# Reading an antibody interface on the HslVU peptidase subunit

The target is the peptidase subunit of the ATP-dependent protease HslVU (ClpYQ) from Pseudomonadota: MTVIAWDGRTLAADKRSINSGLARTVTKIYRVGDSVVAIAGNLDQGLLMVEWVRNGCNPETFPGSQRDKDDWATVVVADANGVRSYERTPYPIAVEDKFWAAGSGRDFALAAMHLGKSAIEAVQVACVFQSDCGNGCDSYEI

The starting binder is an antibody Fv: VH: QVQLVQSGAEVKKPGASVKVSCKAFGYTFTSHAIHWVRQAPGQGLEWVGWIRPSNGYARYAQKFQGRVTMTRDTSISTAYMELSRLRSDDTAVYYCARFPFYGINTLDSWGQGTMVTVSS VL: DIQMTQSPSSVSASVGDRVTIACQASQYIYNYVNWYQQRPGKAPQLLIYAAGNLASGVPSRFSGSGSGTDFTLTINSLQPEDFATYYCQQYYERPRTFGGGTKLEIK

Folding the sequences together gives this model.
Amino acid sequence: MTVIAWDGRTLAADKRSINSGLARTVTKIYRVGDSVVAIAGNLDQGLLMVEWVRNGCNPETFPGSQRDKDDWATVVVADANGVRSYERTPYPIAVEDKFWAAGSGRDFALAAMHLGKSAIEAVQVACVFQSDCGNGCDSYEI
Amino acid sequence: QVQLVQSGAEVKKPGASVKVSCKAFGYTFTSHAIHWVRQAPGQGLEWVGWIRPSNGYARYAQKFQGRVTMTRDTSISTAYMELSRLRSDDTAVYYCARFPFYGINTLDSWGQGTMVTVSS
Amino acid sequence: DIQMTQSPSSVSASVGDRVTIACQASQYIYNYVNWYQQRPGKAPQLLIYAAGNLASGVPSRFSGSGSGTDFTLTINSLQPEDFATYYCQQYYERPRTFGGGTKLEIK
């Protein structure tokens, strides 16, 4: 599972992947030019969506997932416009909030940022309490 | 249709400041960053920086850090670029350009440009 | 800063000709290149994004290719409106930088 946090300047994510009870350290956040892309959910599908973003977000080439399968991801893009999320369609939800979070650790991250913490600090708080978040934090400033 | 309309040409002396405006039409102003790019006479294009209108956050090229300030007034859908301590090599056409909502790192709509001439 | 070197700096061609413009980055930048067209007295307009994708409304006679350090813009069957200056731009890292431009003139 995952925590992604956005504080209006920095996008941050944890690094824990659990597969058949085995915890591993993985990268969930990527540079795409001077934009940043983070993945929550199915990492294989998320990586396809990162490649789709790299190639310009063309709706006609969106790597769809089956509705009734557990193979979809939330992909969060941060750039000069702020942050937007893609899920099952090529059409994003633009986030207008001053701070935002996604993934299993999102409630902890939101609470931390509400109290004035940075995106990085919010990820760290979520990693203390959410058992499927951890293994460090990667971040990029926009 | 998206349109960016800039303020008129300016003539300044070295050491002065200039503030160029860019009024946006045909889209939600707060949803798109505004980039500023300049072009010296007979020269190529040079990126100055961008501003996010929703919160005023801005990023500048290192070359302009400390001399440029980007602001906006969301009530009139207008972005501003102010360049201080002007030098003769700041003579250029200054463009504002929109960062599209769903594209990556492109500039899809440009203002008409504002000529700023710095002469002693 | 990443330097973008365009060649040629100018080219003369006739309506109907095929023209290829090159852009070389000073380091590996994947496909993070845009191309802009600037007609005389006008602001630049986006032609190509992510090295090879046509922007909306751009005629199919324009194409872009390349990855890494070497990129090209190709114009097939030139039209009178294509006589302009063309710029590549990298967005791999800040500051974004442009090539020096290629002026396409009527022969």

The site includes target residues Arg31 to Ser35, Arg54 to Gly56 and Asp79 to Arg84, along with Trp6, Gly8, Arg9 and the terminal Ile142. Numbering is sequential along each chain, with no antibody scheme applied. All structures and binding outcomes here are computed, not measured. The starting design is the first running best.

## 1. Heavy-chain 31 and 100

Does changing heavy-chain serine 31 to asparagine and proline 100 to tyrosine make a stronger or weaker binder? Far weaker, by prediction.

Ser31 only grazes target Asn81, while the Pro100 backbone hydrogen-bonds to it. Proline may hold the loop in shape for that bond, but the variant cannot be placed reliably, so its contacts are unknown.

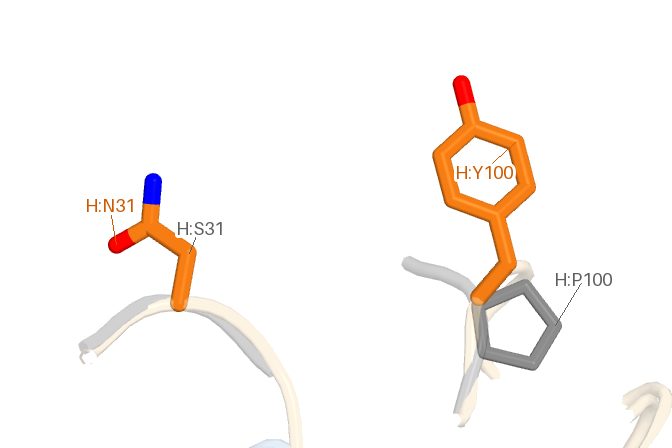
Heavy-chain proline 100 to tyrosine and serine 31 to asparagine, with old side chains gray, new ones orange and no target residue (blue in other close-ups) near enough to draw. The close-ups each come from a single predicted structure, whose polar contacts are dashed; the text follows the consensus of the predictions, so the two can differ.

## 2. Heavy-chain 32, 50 and 52

Is it bad news to change heavy-chain histidine 32 to threonine, tryptophan 50 to isoleucine and arginine 52 to lysine? Yes, predicted binding falls sharply.

His32 is peripheral, but Trp50 rests against target Ala80 and Ile142, and Arg52 hydrogen-bonds to the target backbone at Gly8, Asp79 and Ala80. No dependable complex emerges. Lysine keeps the charge but probably cannot reproduce arginine's spread of hydrogen bonds.

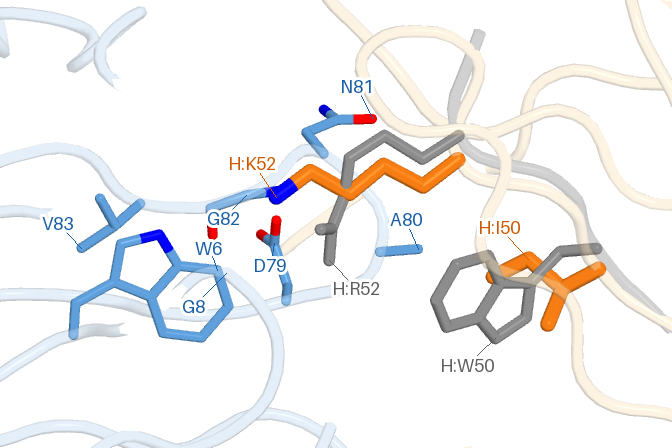
Heavy-chain arginine 52 to lysine and tryptophan 50 to isoleucine, overlaid on the earlier pose near target Trp6, Gly8, Asp79 and Ala80.

## 3. Light-chain 49 and 91

Does changing light-chain tyrosine 49 to threonine and tyrosine 91 to phenylalanine hurt binding? Yes, badly, in the model.

Tyr49 lies on target Gly56, while Tyr91 covers target Gly33 and bonds backbone to backbone with Asp34. Glycines let rings lie close, and threonine may be too short to substitute, though the variant's placement is uncertain.

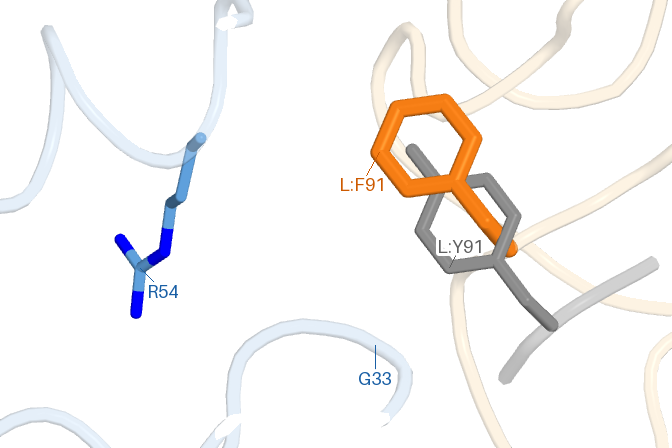
Light-chain tyrosine 91 to phenylalanine beside target Gly33 and Arg54.

## 4. Heavy-chain 50 and light-chain 53

Is binding stronger or weaker with heavy-chain tryptophan 50 to methionine and light-chain asparagine 53 to serine? It is predicted to be much weaker.

Flexible methionine replaces the broad ring against target Ala80 and Ile142. Serine may fall short of the target Asn55 backbone, which Asn53 hydrogen-bonds. Without a trustworthy structure, both explanations remain inferences.

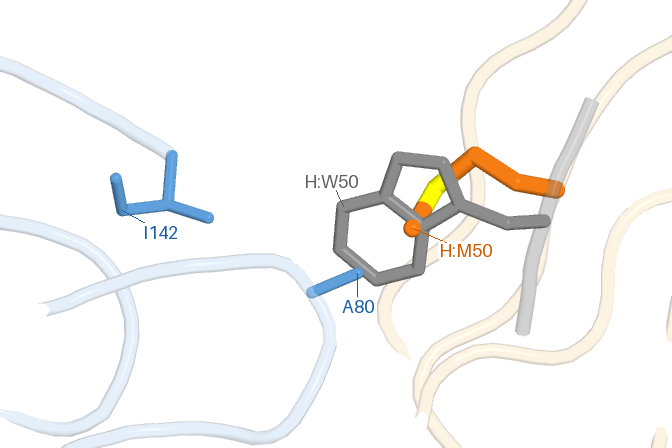
Heavy-chain tryptophan 50 to methionine, overlaid on the earlier pose beside target Ala80 and Ile142.

## 5. Heavy-chain 52, 57 and 99

Is changing heavy-chain arginine 52 to tyrosine, tyrosine 57 to leucine and phenylalanine 99 to isoleucine bad news? Yes, very bad for computed binding.

Besides replacing Arg52, this removes the Tyr57 ring from target Arg9 and the Phe99 ring from target Asp79 and Asn81. The model finds no convincing arrangement, and the substitutions cannot be judged separately.

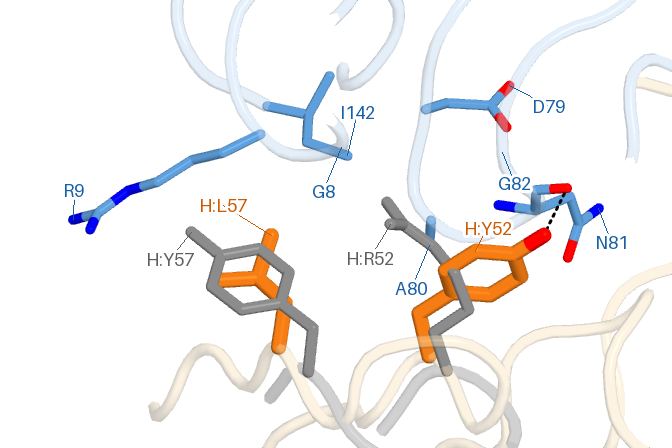
Heavy-chain arginine 52 to tyrosine and tyrosine 57 to leucine near target Gly8, Arg9, Asp79 and Ile142.

## 6. Heavy-chain 50 and light-chain 96

Do heavy-chain tryptophan 50 to methionine and light-chain arginine 96 to asparagine hurt binding? Yes, the predicted loss is large.

Arg96 forms a salt bridge with target Asp34, which neutral asparagine cannot make. The new contacts are unresolved. Every variant replacing Trp50 has fared poorly, suggesting that its ring matters, although it never changes alone.

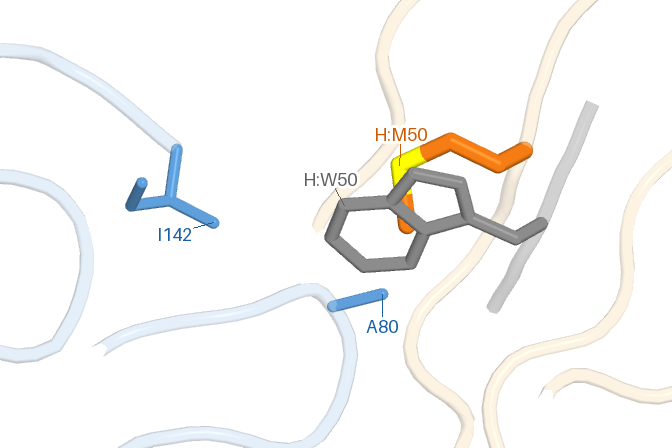
Heavy-chain tryptophan 50 to methionine with target Ala80 and Ile142.

## 7. Heavy-chain 52 and 55

Do heavy-chain arginine 52 to glutamine and asparagine 55 to tyrosine strengthen or weaken binding? They weaken modelled binding greatly.

Heavy-chain Asn55 merely brushes target Gly8, whereas Arg52 also lies against target Trp6 and Gly82. Glutamine plausibly lacks the reach and charge that suit the nearby backbone carbonyls, but no reliable complex confirms this.

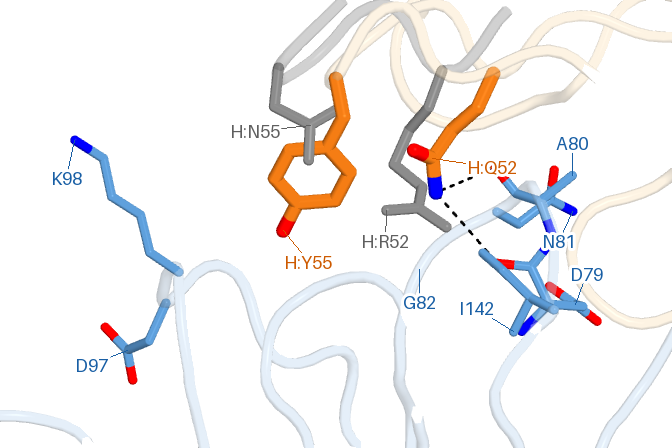
Heavy-chain arginine 52 to glutamine and asparagine 55 to tyrosine near target Asp79 to Gly82 and Ile142.

## 8. Heavy-chain 32 and 52, light-chain 92

Are heavy-chain histidine 32 to alanine and arginine 52 to alanine, with light-chain tyrosine 92 to valine, bad news? Yes, expected binding is far weaker.

Alanine cannot supply Arg52's side-chain hydrogen bonds. His32 hardly meets the target, and Tyr92's bond to target Arg31 involves backbone. Losing arginine is therefore the likeliest cause, though the pose is undetermined.

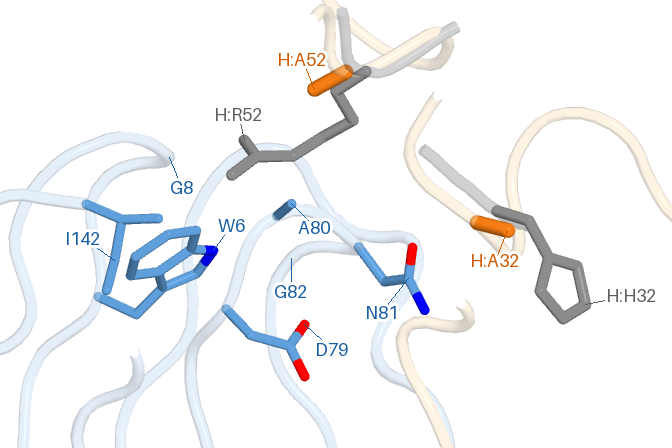
Heavy-chain arginine 52 and histidine 32 to alanine, overlaid on the earlier pose near target Trp6, Gly8 and Asp79 to Gly82.

## 9. Light-chain 32, 50 and 53

Does changing light-chain tyrosine 32 to aspartate, alanine 50 to threonine and asparagine 53 to glutamine hurt? Yes, predicted binding drops.

Tyr32 covers target Val32, Gly33 and Arg54, Ala50 skims target Arg54 and Asn55, and Asn53 bonds to the Asn55 backbone. Aspartate might attract Arg54 but would sacrifice the ring's packing. The variant has no clear placement.

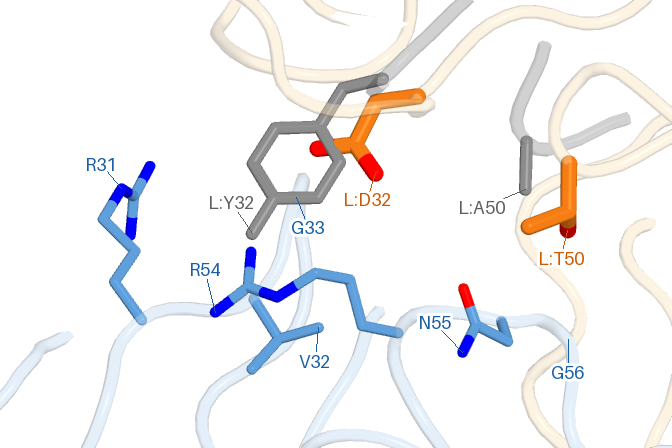
Light-chain tyrosine 32 to aspartate and alanine 50 to threonine near target Val32, Gly33, Arg54 and Asn55.

## 10. Heavy-chain 57 and light-chain 32

Is the variant with heavy-chain tyrosine 57 to valine and light-chain tyrosine 32 to phenylalanine stronger or weaker? Stronger, by prediction, and it becomes the running best.

Phe32 keeps the packing against target Val32, Gly33 and Arg54, so the hydroxyl seems dispensable. Val57 gives up tyrosine's contacts with target Arg9 and Ile142, and heavy-chain Arg59 now sits near the like-charged Arg9. These contacts do not explain the gain.

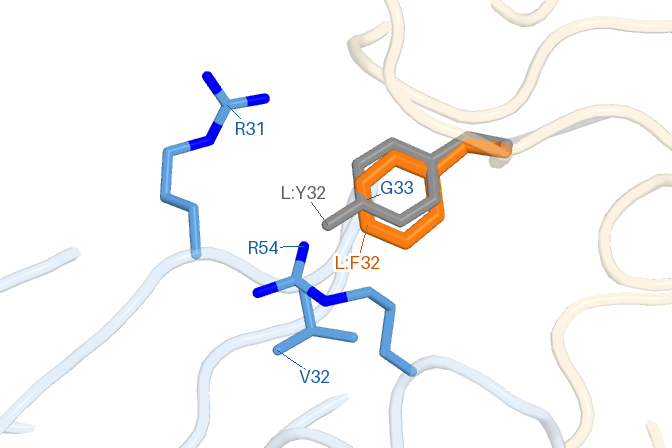
Light-chain tyrosine 32 to phenylalanine beside target Arg31, Val32, Gly33 and Arg54.

## 11. Heavy-chain 101 and light-chain 31

Is it bad news to change heavy-chain phenylalanine 101 to tyrosine and light-chain asparagine 31 to glutamate? Yes, computed binding falls steeply.

Phe101 touches target Ala94 and makes a backbone hydrogen bond with Arg84, while Asn31 bonds to target Asn55. The added hydroxyl may fit poorly, or glutamate may break the Asn55 bond. The complex is too uncertain to tell.

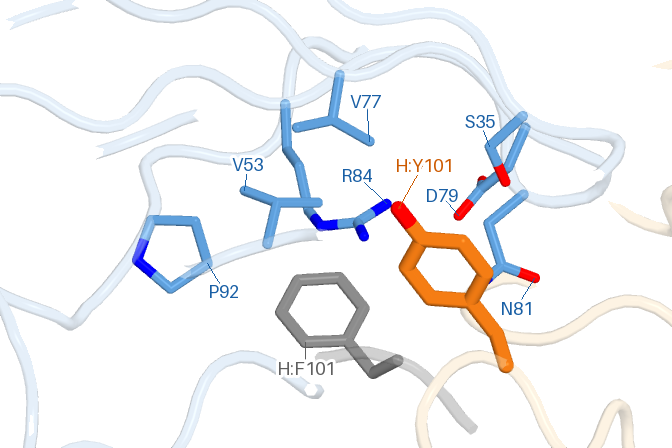
Heavy-chain phenylalanine 101 to tyrosine, overlaid on the earlier pose near target Asp79, Asn81, Arg84 and Pro92.

## 12. Light-chain 32 and 92

Do light-chain phenylalanine 32 to proline and tyrosine 92 to phenylalanine hurt binding? Yes, severely, the model predicts.

Proline removes the aromatic face from target Val32, Gly33 and Arg54 and may distort the loop. Phe92 could in principle retain the backbone bond with target Arg31, but the variant's contacts cannot be established.

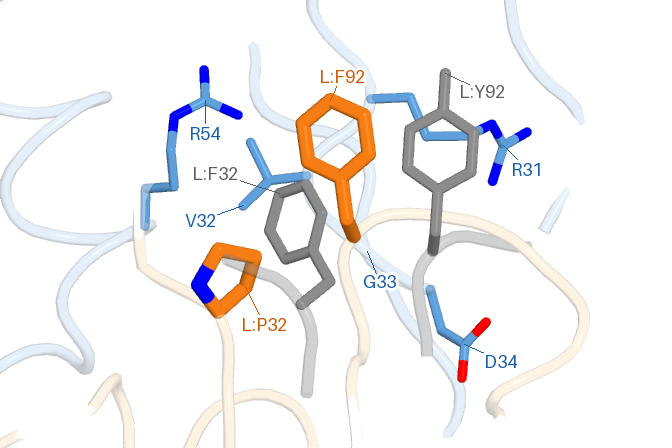
Light-chain phenylalanine 32 to proline and tyrosine 92 to phenylalanine near target Arg31 to Asp34 and Arg54.

## 13. Heavy-chain 57 and light-chain 92

Do heavy-chain valine 57 to arginine and light-chain tyrosine 92 to aspartate give a stronger or weaker binder? Far stronger, by prediction, and both carry forward.

Where valine had no lasting contact, Arg57 forms a salt bridge with target Glu141, bonds to the Ile142 backbone and lies against Arg9 despite their like charges. Asp92 keeps the backbone bond with target Arg31, adds a salt bridge to it and bonds to the Asp34 backbone. Charge pairing probably helps, though neither substitution is isolated.

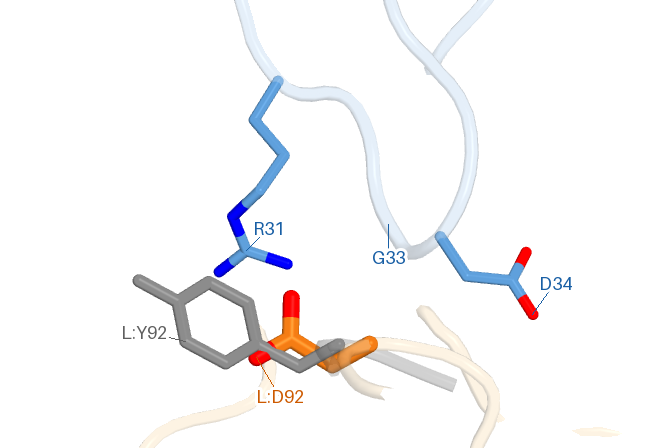
Light-chain tyrosine 92 to aspartate beside target Arg31, Gly33 and Asp34.

## 14. Light-chain 53 and 91

Are light-chain asparagine 53 to aspartate and tyrosine 91 to tryptophan bad news? Yes, modelled binding is much weaker.

Asp53 loses the hydrogen bond to the target Asn55 backbone, perhaps because aspartate lacks asparagine's donor group. Trp91 retains the backbone bond with target Asp34 and rests on Gly33. Its bulk may shift the antibody, since heavy-chain Arg52 loses contact with target Trp6.

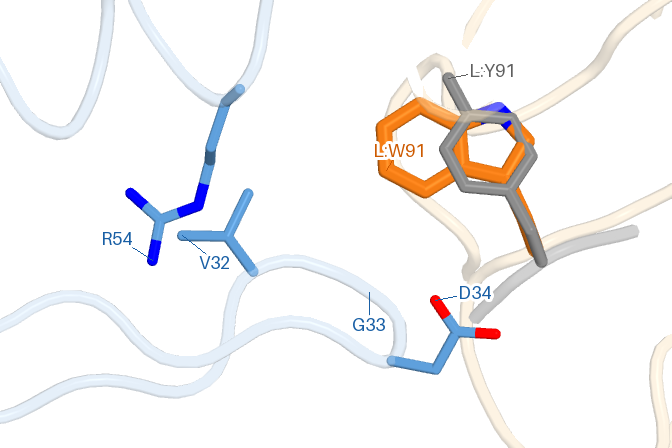
Light-chain tyrosine 91 to tryptophan beside target Val32, Gly33, Asp34 and Arg54.

## 15. Light-chain 31 and 92

Does changing light-chain asparagine 31 to glutamate and aspartate 92 to tyrosine hurt? Yes, predicted binding suffers greatly.

Glu31 loses the hydrogen bond to target Asn55. Tyr92 keeps the backbone bonds but forfeits the salt bridge with target Arg31. New backbone bonds from heavy-chain Pro100 and Tyr102 to target Asn81 and Tyr86 apparently do not compensate.

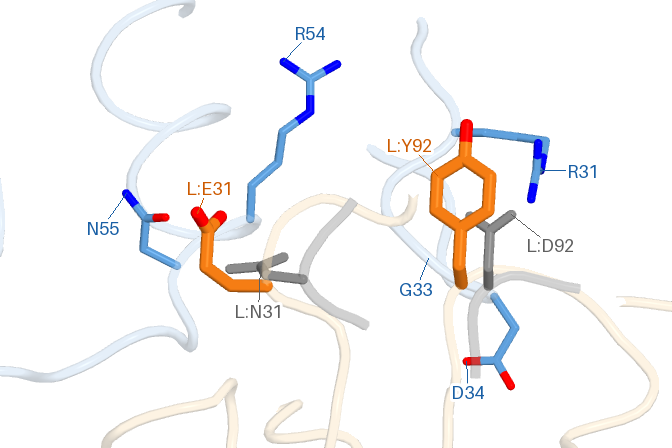
Light-chain aspartate 92 to tyrosine and asparagine 31 to glutamate near target Arg31, Asp34, Arg54 and Asn55.

## 16. Heavy-chain 31 and 99, light-chain 94

Is binding stronger or weaker with heavy-chain serine 31 to tyrosine and phenylalanine 99 to glutamine, plus light-chain arginine 94 to leucine? Stronger in the model, making this the running best.

Tyr31 reaches beyond serine to lie against target Ala94 and Glu96, hydrogen-bonding to the latter. Phe99 had only skimmed target Asn81; Gln99 packs against it and bonds to Asp79, seemingly a better match for this polar loop. Leu94 trades a bond to the target Glu141 backbone for contact with Asp34. The gains appear to outweigh the losses, which include heavy-chain Arg57's salt bridge.

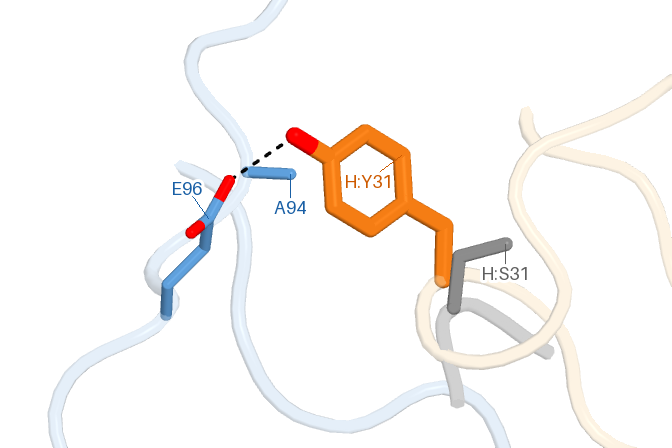
Heavy-chain serine 31 to tyrosine beside target Ala94 and Glu96.

## 17. Heavy-chain 57, light-chain 94 and 96

Is heavy-chain arginine 57 to glutamine, with light-chain leucine 94 to isoleucine and arginine 96 to tyrosine, bad news? Yes, expected binding weakens.

Gln57 keeps the bond to the target Ile142 backbone but loses packing against Arg9 and Ile142. Ile94 scarcely reaches target Asp34, and Tyr96 offers it a hydrogen bond in place of a salt bridge. Heavy-chain Asn105 also loses its bonds to target Asp34 and Ser35, suggesting a loosening around that acidic residue.

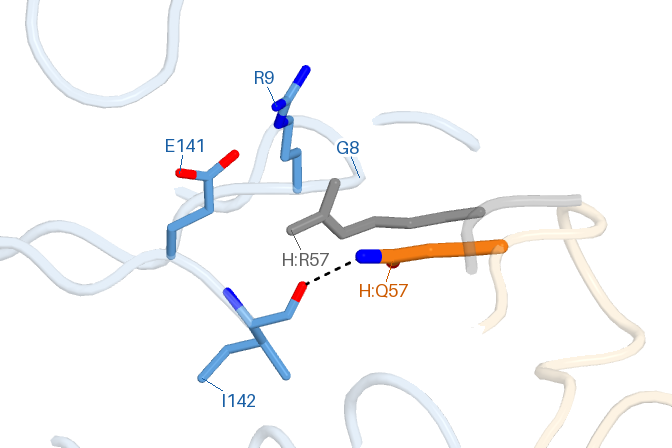
Heavy-chain arginine 57 to glutamine near target Gly8, Arg9, Glu141 and Ile142.

## What the target wants

Variant 16 is the overall best, predicted to bind far better than the start: VH: QVQLVQSGAEVKKPGASVKVSCKAFGYTFTYHAIHWVRQAPGQGLEWVGWIRPSNGRARYAQKFQGRVTMTRDTSISTAYMELSRLRSDDTAVYYCARQPFYGINTLDSWGQGTMVTVSS VL: DIQMTQSPSSVSASVGDRVTIACQASQYIYNFVNWYQQRPGKAPQLLIYAAGNLASGVPSRFSGSGSGTDFTLTINSLQPEDFATYYCQQYDELPRTFGGGTKLEIK

It carries heavy-chain Tyr31, Arg57 and Gln99, and light-chain Phe32, Asp92 and Leu94.

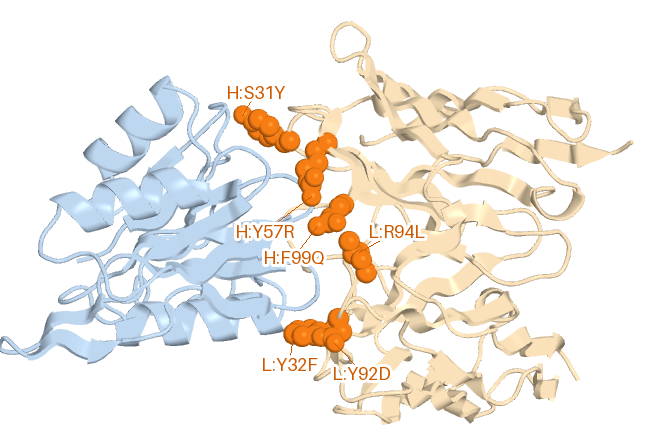
The whole final complex, with the target pale blue, the binder pale orange and side chains that differ from the start as orange spheres.

Every variant combines substitutions, so individual preferences are inferences. On the heavy chain, the predictions favor arginine at 52 to bond with exposed target backbone and tryptophan at 50 against target Ala80 and Ile142. They also favor a long arginine at 57, a tyrosine at 31 reaching target Glu96, and a polar glutamine at 99 facing target Asp79, with heavy-chain Pro100 and Phe101 retained.

On the light chain, they favor Arg96 and Leu94 around target Asp34, aromatic rings at 32 and 49 over target Gly33 and Gly56, tyrosine at 91, and neutral asparagines at 31 and 53 near target Asn55. Aspartate is favored at 92, although its salt bridge with target Arg31 is not evident in the final model.

The predictions argue against replacing heavy-chain Trp50 or Arg52, removing the ring at light-chain 32, placing acids at light-chain 31 or 53, or leaving target Asp34 without a positive partner.